Designing a minibinder against a Desulfarculaceae response regulator receiver protein

The site on this response regulator receiver protein from Desulfarculaceae posed a mixed chemical problem. Its helices and loops placed methionine, leucine and valine side chains among polar groups, so a binder had to cover greasy surface while compensating any polar atoms it stripped of water.

Target sequence: MYKVLLSTLRPQDLAGLAAGLEKDGRALLAWAQDEPETLTLAQELSPQLVVIDGRGREKQALGLVSKLLMVNAMINTAVVTAVDEEEFHETGEGLGILMPLSPAAGDEAAKALMDKLASVAGPPPA

Starting binder, a helical design of 75 residues: SRARDEFLAKYFIKKVVYVYGGAGDVEEFREKVKKDREFYEEAKKFIEEQLELLREANPAVYEIVKRIFDDVLNN

The predicted pose of the binder on its target:
């Protein structure tokens, strides 16, 4: 199974996505509530994916993606945002963000996310 | 497959050159490395650390990535 770290100040805001990931069945979920915890757990767990709740904090989310890549460039990311700005998408593509996620992300988005992860991460660890 | 390993190597390299150097591709990164000795030394250290992690995780992709970055850092 893939190790997926969910980084958010409010876990309830990602409940739909988390439920979808559990239904998909390819992810083992862990949670972090702030940037220091996210970086610590990324180093300790070596997750294949970190989902970052960037709603209202999109620049901070991009900064966290950069810091995660400085820890381990094999880490993949996805960012939750309601913003559809060209600058955000261009910067995110350069940083290797797999896809943006809607705040309303649920089962369909979870499946799409895990399909995208599989395309770039190879098989899950044993 | 070899084609998948090459894709994964390019994906990894894209992330490294962008996050560390703000470069859109490996050739732009090479030019930055040539222009700035301090950036070269820091980039080399960072790249060597990432290669160690990659070697343990995916030796086939590691070999491709190492070859490319050895060329970038030595030429």
């Amino acid at each position: 199974m893939y190790k997926v770290l969910l980084s958010t100040l409010r876990p309830q805001d990602l409940a739909g996505l988390a439920a979808g990931l559990e239904k998909d069945g390819r992810a083992l979920l862990a949670w972090a509530q702030d940037e220091p915890e996210t970086l610590t757990l990324a180093q300790e767990l070596s997750p294949q994916l970190v989902v970052i709740d960037g709603r209202g904090r999109e620049k901070q989310a991009l900064g966290l993606v950069s810091k995660l890549l400085m820890v381990n460039a094999m880490i993949n990311t996805a960012v939750v945002t309601a913003v559809d700005e060209e600058e955000f998408h261009e910067t995110g593509e350069g940083l290797g963000i797999l896809m943006p996620l809607s705040p309303a992300a649920g089962d369909e988005a979870a499946k799409a996310l895990m399909d995208k992860l599989a395309s770039v991460a190879g098989p899950p660890p044993a | 497959s070899r084609a998948r390993d090459e894709f994964l190597a390019k994906y990894f390299i894209k992330k490294v050159v962008y996050v560390y150097g703000g470069a859109g591709d490996v050739e732009e990164f090479r030019e930055k490395v040539k222009k700035d000795r301090e950036f070269y030394e820091e980039a080399k250290k960072f790249i060597e650390e990432q290669l160690e992690l990659l070697r343990e995780a995916n030796p086939a992709v590691y070999e491709i990535v190492k070859r490319i970055f050895d060329d970038v850092l030595n030429n």

All structures and outcomes here were predicted by computation, and none was tested at the bench. Each variant was built on the current lead, the best design up to that point. Initially, the binder lay with helix 1 across the site, supported by helix 3. Residues belong to the binder unless assigned to the target.

1. K15->G removed a helix 1 side chain that hydrogen-bonded to the backbone of target A73 and rested against target G96. Were the binder to take on this mutation, the predicted result would be a loss of binding. The variant could not be placed reliably on the target. Glycine presumably gave up the lysine's reach and may also have loosened the helix. The starting design remained the current lead.

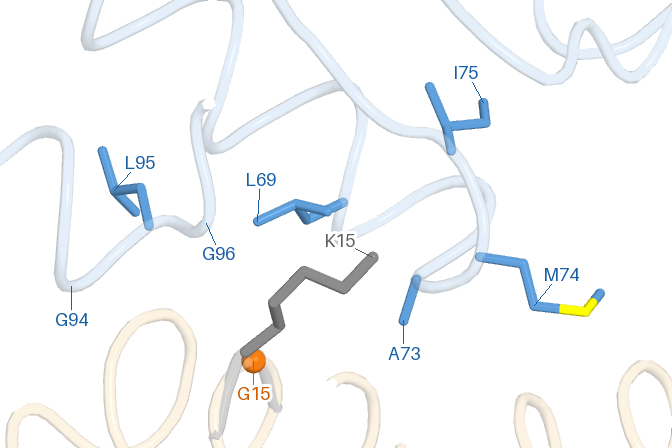
K15->G laid onto the earlier pose, with the old side chain gray, the new residue orange and target residues, including A73, I75 and G96, blue. Each close-up shows one of several predicted models, with close polar atoms joined by dashes; the discussion ignores those that don't recur across predictions.

2. Y11->H/Y20->F changed two tyrosines in helix 1. Y11 had hydrogen-bonded to the backbone of target G96 and touched target V120, while Y20 lay against target M70. With both mutations, engagement was predicted to be greatly enhanced, and this became the current lead. H11 still touched target V120 but now hydrogen-bonded to target N76, as did K15, and F20 stayed on target M70. The smaller imidazole may have fitted better beside the asparagine's amide, although this variant could not separate the two mutations.

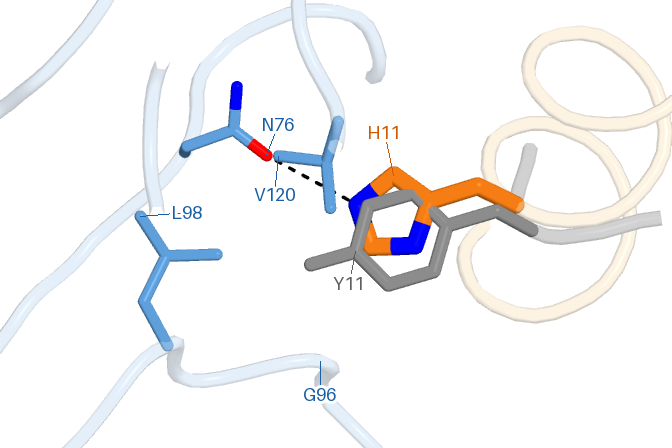
Y11->H with target N76, G96, L98 and V120.

3. F12->V/Y18->L exchanged helix 1 aromatics for aliphatic side chains. F12 had covered target A73 and M74, and Y18 target G94 and L95. The mutant was expected to bind far less avidly than the current lead, and was dropped. No dependable complex emerged. Broad rings may cover such shallow surface better than small branched groups, but either mutation could have been responsible.

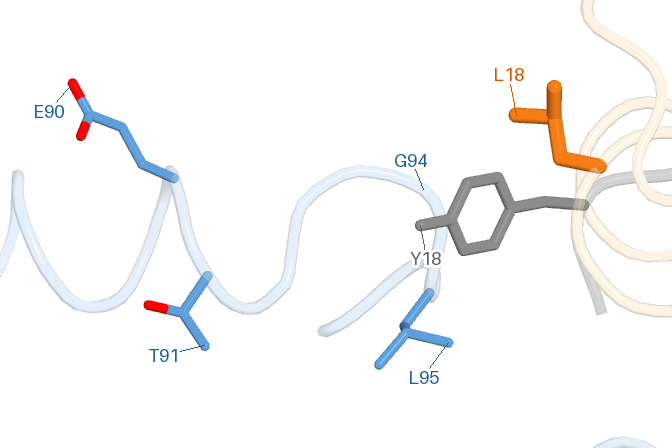
Y18->L with target E90, T91, G94 and L95.

4. L8->R replaced a helix 1 leucine that sat against target V120 and A121. The computed result was a large improvement in binding, making this the current lead. R8 lay along target V120 and G122 and hydrogen-bonded to the backbone of target S119. F7, H11 and K15 gained contacts with target S119, G96 and L95, respectively, while R4 lost its bond to the backbone of target A118. Arginine probably suited this spot because its stem preserved nonpolar contact while its guanidinium reached the end of a target helix, where carbonyls commonly lack partners.

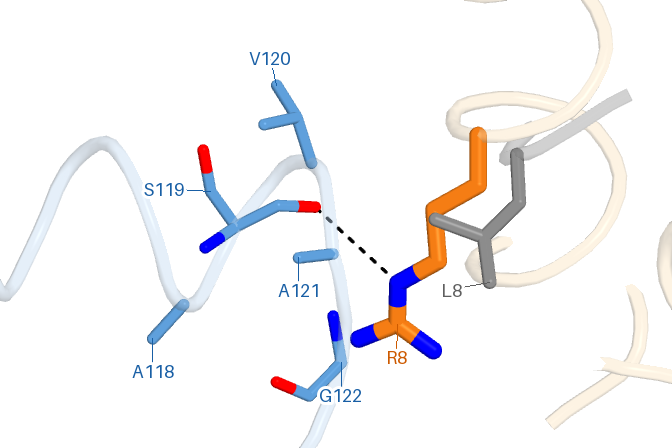
L8->R with the target stretch from A118 to G122.

5. H11->S/K14->L altered two polar positions in helix 1. H11 had bonded to target N76 and touched target G96 and V120, and K14 had formed a salt bridge and a backbone hydrogen bond with target E93. Engagement was predicted to be severely impaired, so the current lead stood. Neither new side chain kept a lasting contact, F7 came off target S119 and V120, and K15 lost its bond to the backbone of target I75. Serine was probably too short, and leucine could not pair with a carboxylate.

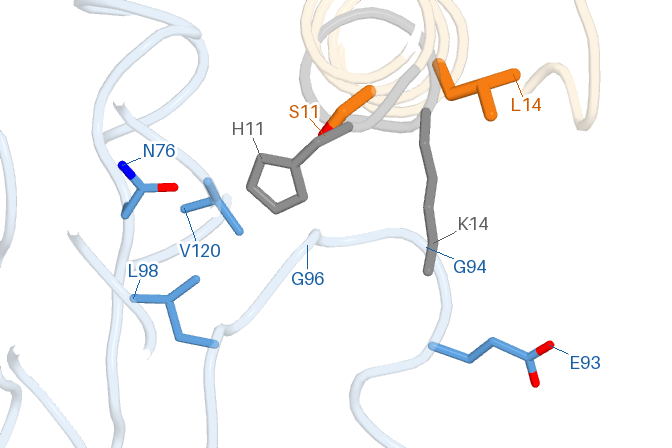
H11->S/K14->L with target N76, E93, G96 and V120.

6. F7->Y/K15->I also fell in helix 1. F7 had touched target S119 and V120. K15 had run past target L69, L95 and G96 to hydrogen-bond with target N76 and the backbone of target A73 and I75. The mutant was expected to bind much less avidly and was set aside. Y7 kept target V120, and I15 touched target L69 and A73, but the lysine's hydrogen bonds vanished, as did that between H11 and target N76. Nonpolar bulk seemed a poor substitute for an ammonium group, though Y7 may have contributed.

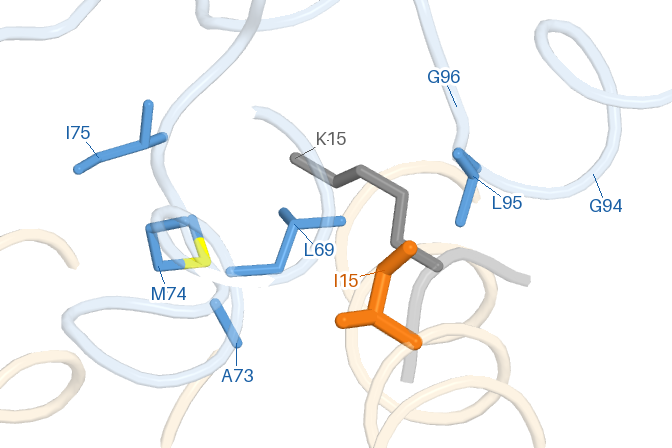
K15->I with target L69, A73, I75, L95 and G96.

7. R4->E/F12->W/A57->G spanned helix 1 and the loop after helix 3. R4 by then had no stable partner, F12 covered target A73 and M74, and A57 touched that same methionine. The modelled result was an improvement in binding, and all three mutations entered the current lead. W12 covered the same residues as F12, G57 only grazed target M74, and E4 stayed free. Q50 traded packing against target A73 for a hydrogen bond to the backbone of target M70. The larger indole may have covered the methionine better, but its contribution was not isolated.

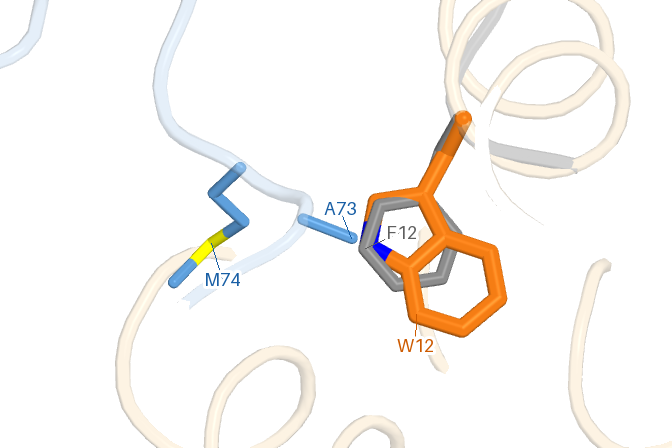
F12->W with target A73 and M74.

8. V26->P/K34->R changed two helix 2 residues, neither in sustained contact with the target. With these mutations, engagement was predicted to be impaired, and they were not kept. The new residues made no lasting contact either, so the interface offered no explanation. Proline might have disturbed helix 2.

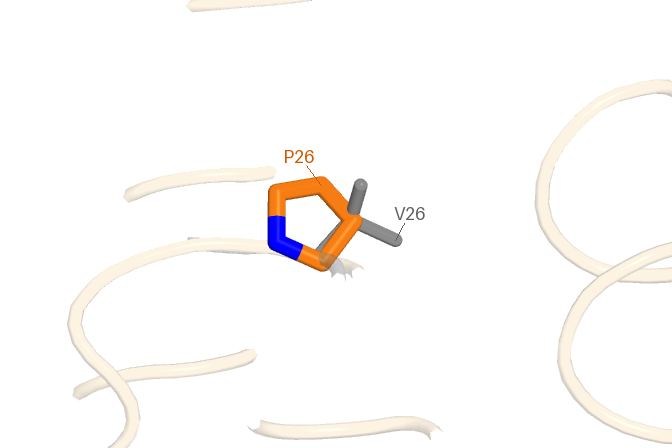
V26->P, with no target residue near enough to draw.

9. F46->L shortened a helix 3 side chain that leaned on target M70. The mutant was expected to bind less avidly than the current lead, which was retained. L46 no longer held the methionine, and V19 lost contact with target L95. The ring probably supplied both reach and a flat face for the polarizable thioether.

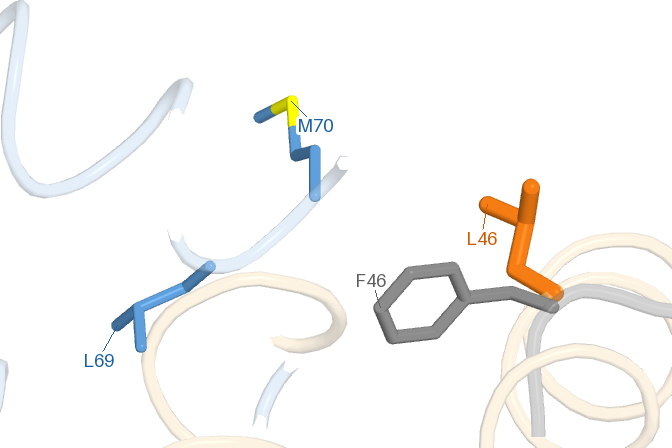
F46->L with target L69 and M70.

10. F20->Y restored the original hydroxyl to the helix 1 ring beside target M70. Were the binder to take it back, the predicted result would be weaker binding, so F20 stayed. Y20 still touched the methionine, and Y18 even gained target T91, so the contacts did not explain the decline. Partly burying a hydroxyl may have carried a cost. This reversal suggested that Y20->F had contributed to the gain in variant 2.

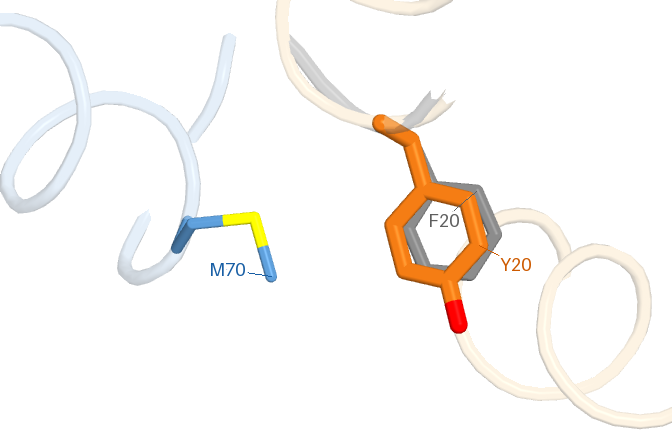
F20->Y with target M70.

11. F7->Y/K15->S/N58->I changed the ring on target S119 and V120, the lysine bonded to target A73, I75 and N76, and a loop asparagine that brushed target A121. Predicted engagement was greatly impaired, and the variant was discarded. It had no convincing bound arrangement. The mutations could not be separated, but serine, like glycine and isoleucine before it, lacked the long, charged arm that position 15 appeared to need.

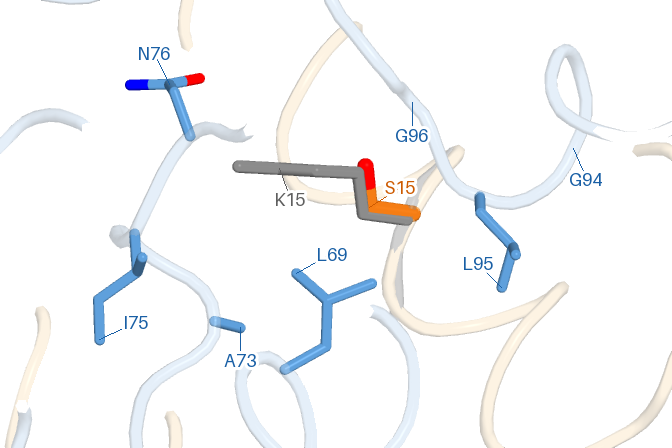
K15->S with target L69, A73, I75, N76 and G96.

12. K14->Y/Y18->R/L53->E redistributed charge over helices 1 and 3. K14 had engaged target E93, Y18 had covered target G94 and L95, and L53 had touched target N72. The mutant was expected to bind far less avidly, leaving the current lead unchanged. Its position on the target was too uncertain to assign contacts. Removing a positive charge beside a glutamate while putting charges at two packing positions could have hurt in several ways.

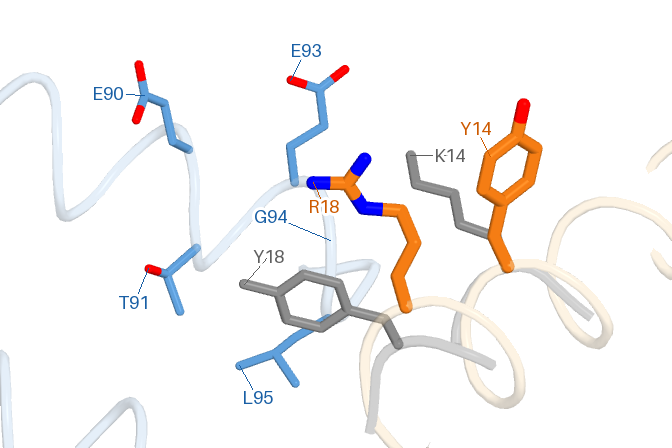
Y18->R and K14->Y laid onto the earlier pose, with target E90, T91, E93, G94 and L95.

13. H11->Q/Y18->H/F46->D replaced the histidine bonded to target N76, the tyrosine over target G94 and L95, and the helix 3 ring on target M70. The computed result was a large loss of binding, and none was carried forward. H18 kept the tyrosine's partners, but Q11 and D46 made no persistent contact. W12 also lost target M74, and K15 its bond to target I75. This pointed tentatively to positions 11 and 46, where glutamine lacked a rigid ring and aspartate was a poor match for methionine.

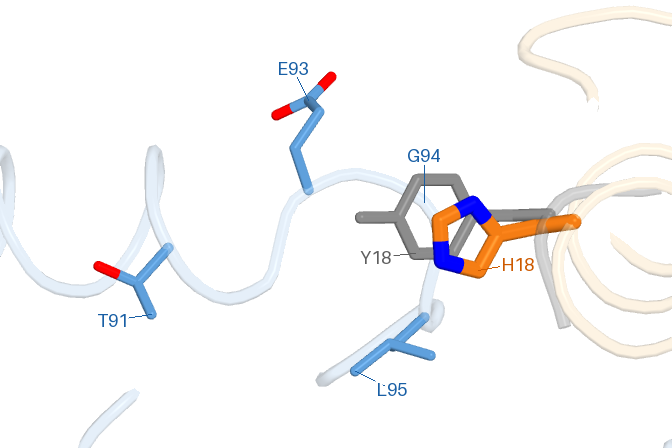
Y18->H with target T91, E93, G94 and L95.

14. R8->L/Y18->W/L54->Q affected three separate patches. R8 had bonded to the backbone of target A118 and S119, Y18 had lain over target G94 and L95, and L54 in helix 3 had touched target M74. Engagement was predicted to be severely impaired, and the current lead held. No trustworthy docking was found. Undoing the arginine from variant 4 was a plausible cause, though a bulkier ring at 18 or a polar amide beside the methionine may have added to it.

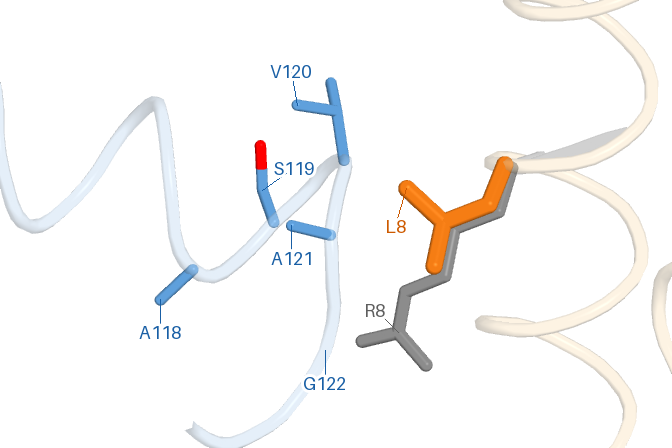
R8->L laid onto the earlier pose, with target A118 to G122.

15. F46->M/L53->I swapped hydrophobic residues in helix 3, where F46 had met target M70 and L53 target N72. The mutant was expected to bind less avidly and was not adopted. M46 held no steady contact, and I53 only skimmed target V71, N72 and M74, although Q50 regained its packing against target A73. As with leucine at 46, hydrophobicity alone seemed insufficient without the shape to match.

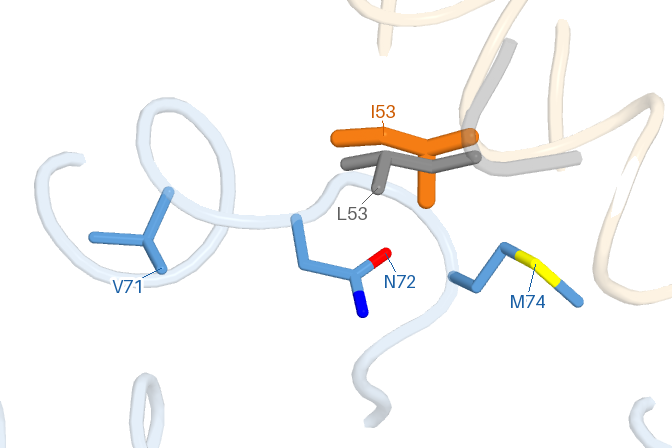
L53->I with target V71, N72 and M74.

16. G24->K/E31->R/V65->A changed the loop after helix 1, helix 2 and helix 4, at positions with no regular target contact. The predicted result was an improvement in binding, and the variant became the current lead. None of the new residues engaged the target steadily, so contacts did not account for the gain. An effect on the binder's fold or net charge was possible.

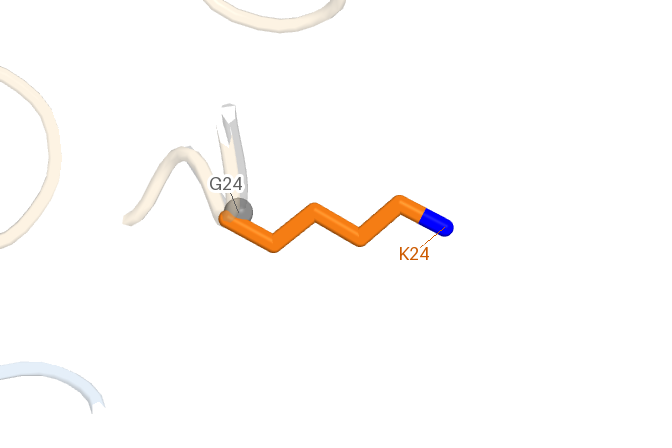
G24->K, with no target residue close enough to show.

Variant 16 was the best design overall and was predicted to bind far better than the start. It carried R4->E/L8->R/Y11->H/F12->W/Y20->F/G24->K/E31->R/A57->G/V65->A, and its interface was modelled with confidence.

Final sequence: SRAEDEFRAKHWIKKVVYVFGGAKDVEEFRRKVKKDREFYEEAKKFIEEQLELLREGNPAVYEIAKRIFDDVLNN

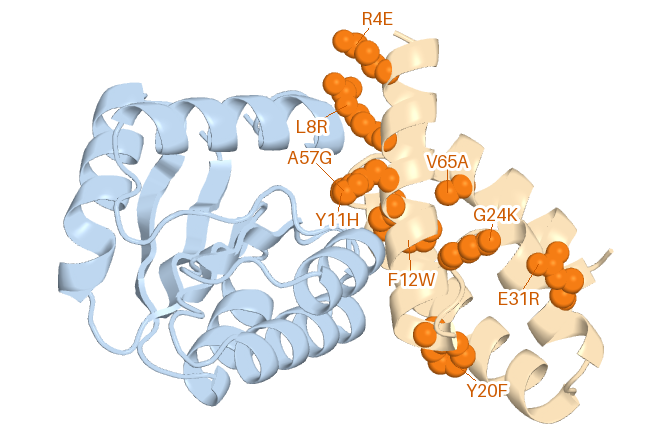
The final complex, with the target pale blue, the binder pale orange and side chains that differ from the start as orange spheres.

The predictions favored a helix 1 that delivered hydrogen-bond donors to the target's backbone on long side chains: arginine at 8 for target S119, and lysine at 15 for target A73 and I75, with N76 alongside. Single mutations supported both choices. Histidine at 11, facing target N76, and lysine at 14, facing target E93, were favored too, though only on evidence from combined mutations.

Around this polar center, the predictions favored aromatic and aliphatic cover. F7 met target V120, W12 and L54 flanked target M74, and Y18 and V19 met target L95. In helix 3, L53 rested on target N72 while Q50 bonded to nearby backbone. Phenylalanine was preferred at 46, against target M70, and over tyrosine at 20, although F20 was not among the final steady contacts. The changes to avoid were shortening or neutralizing the donors, removing the interface rings, putting charge on the packing positions and, less certainly, introducing proline into helix 2.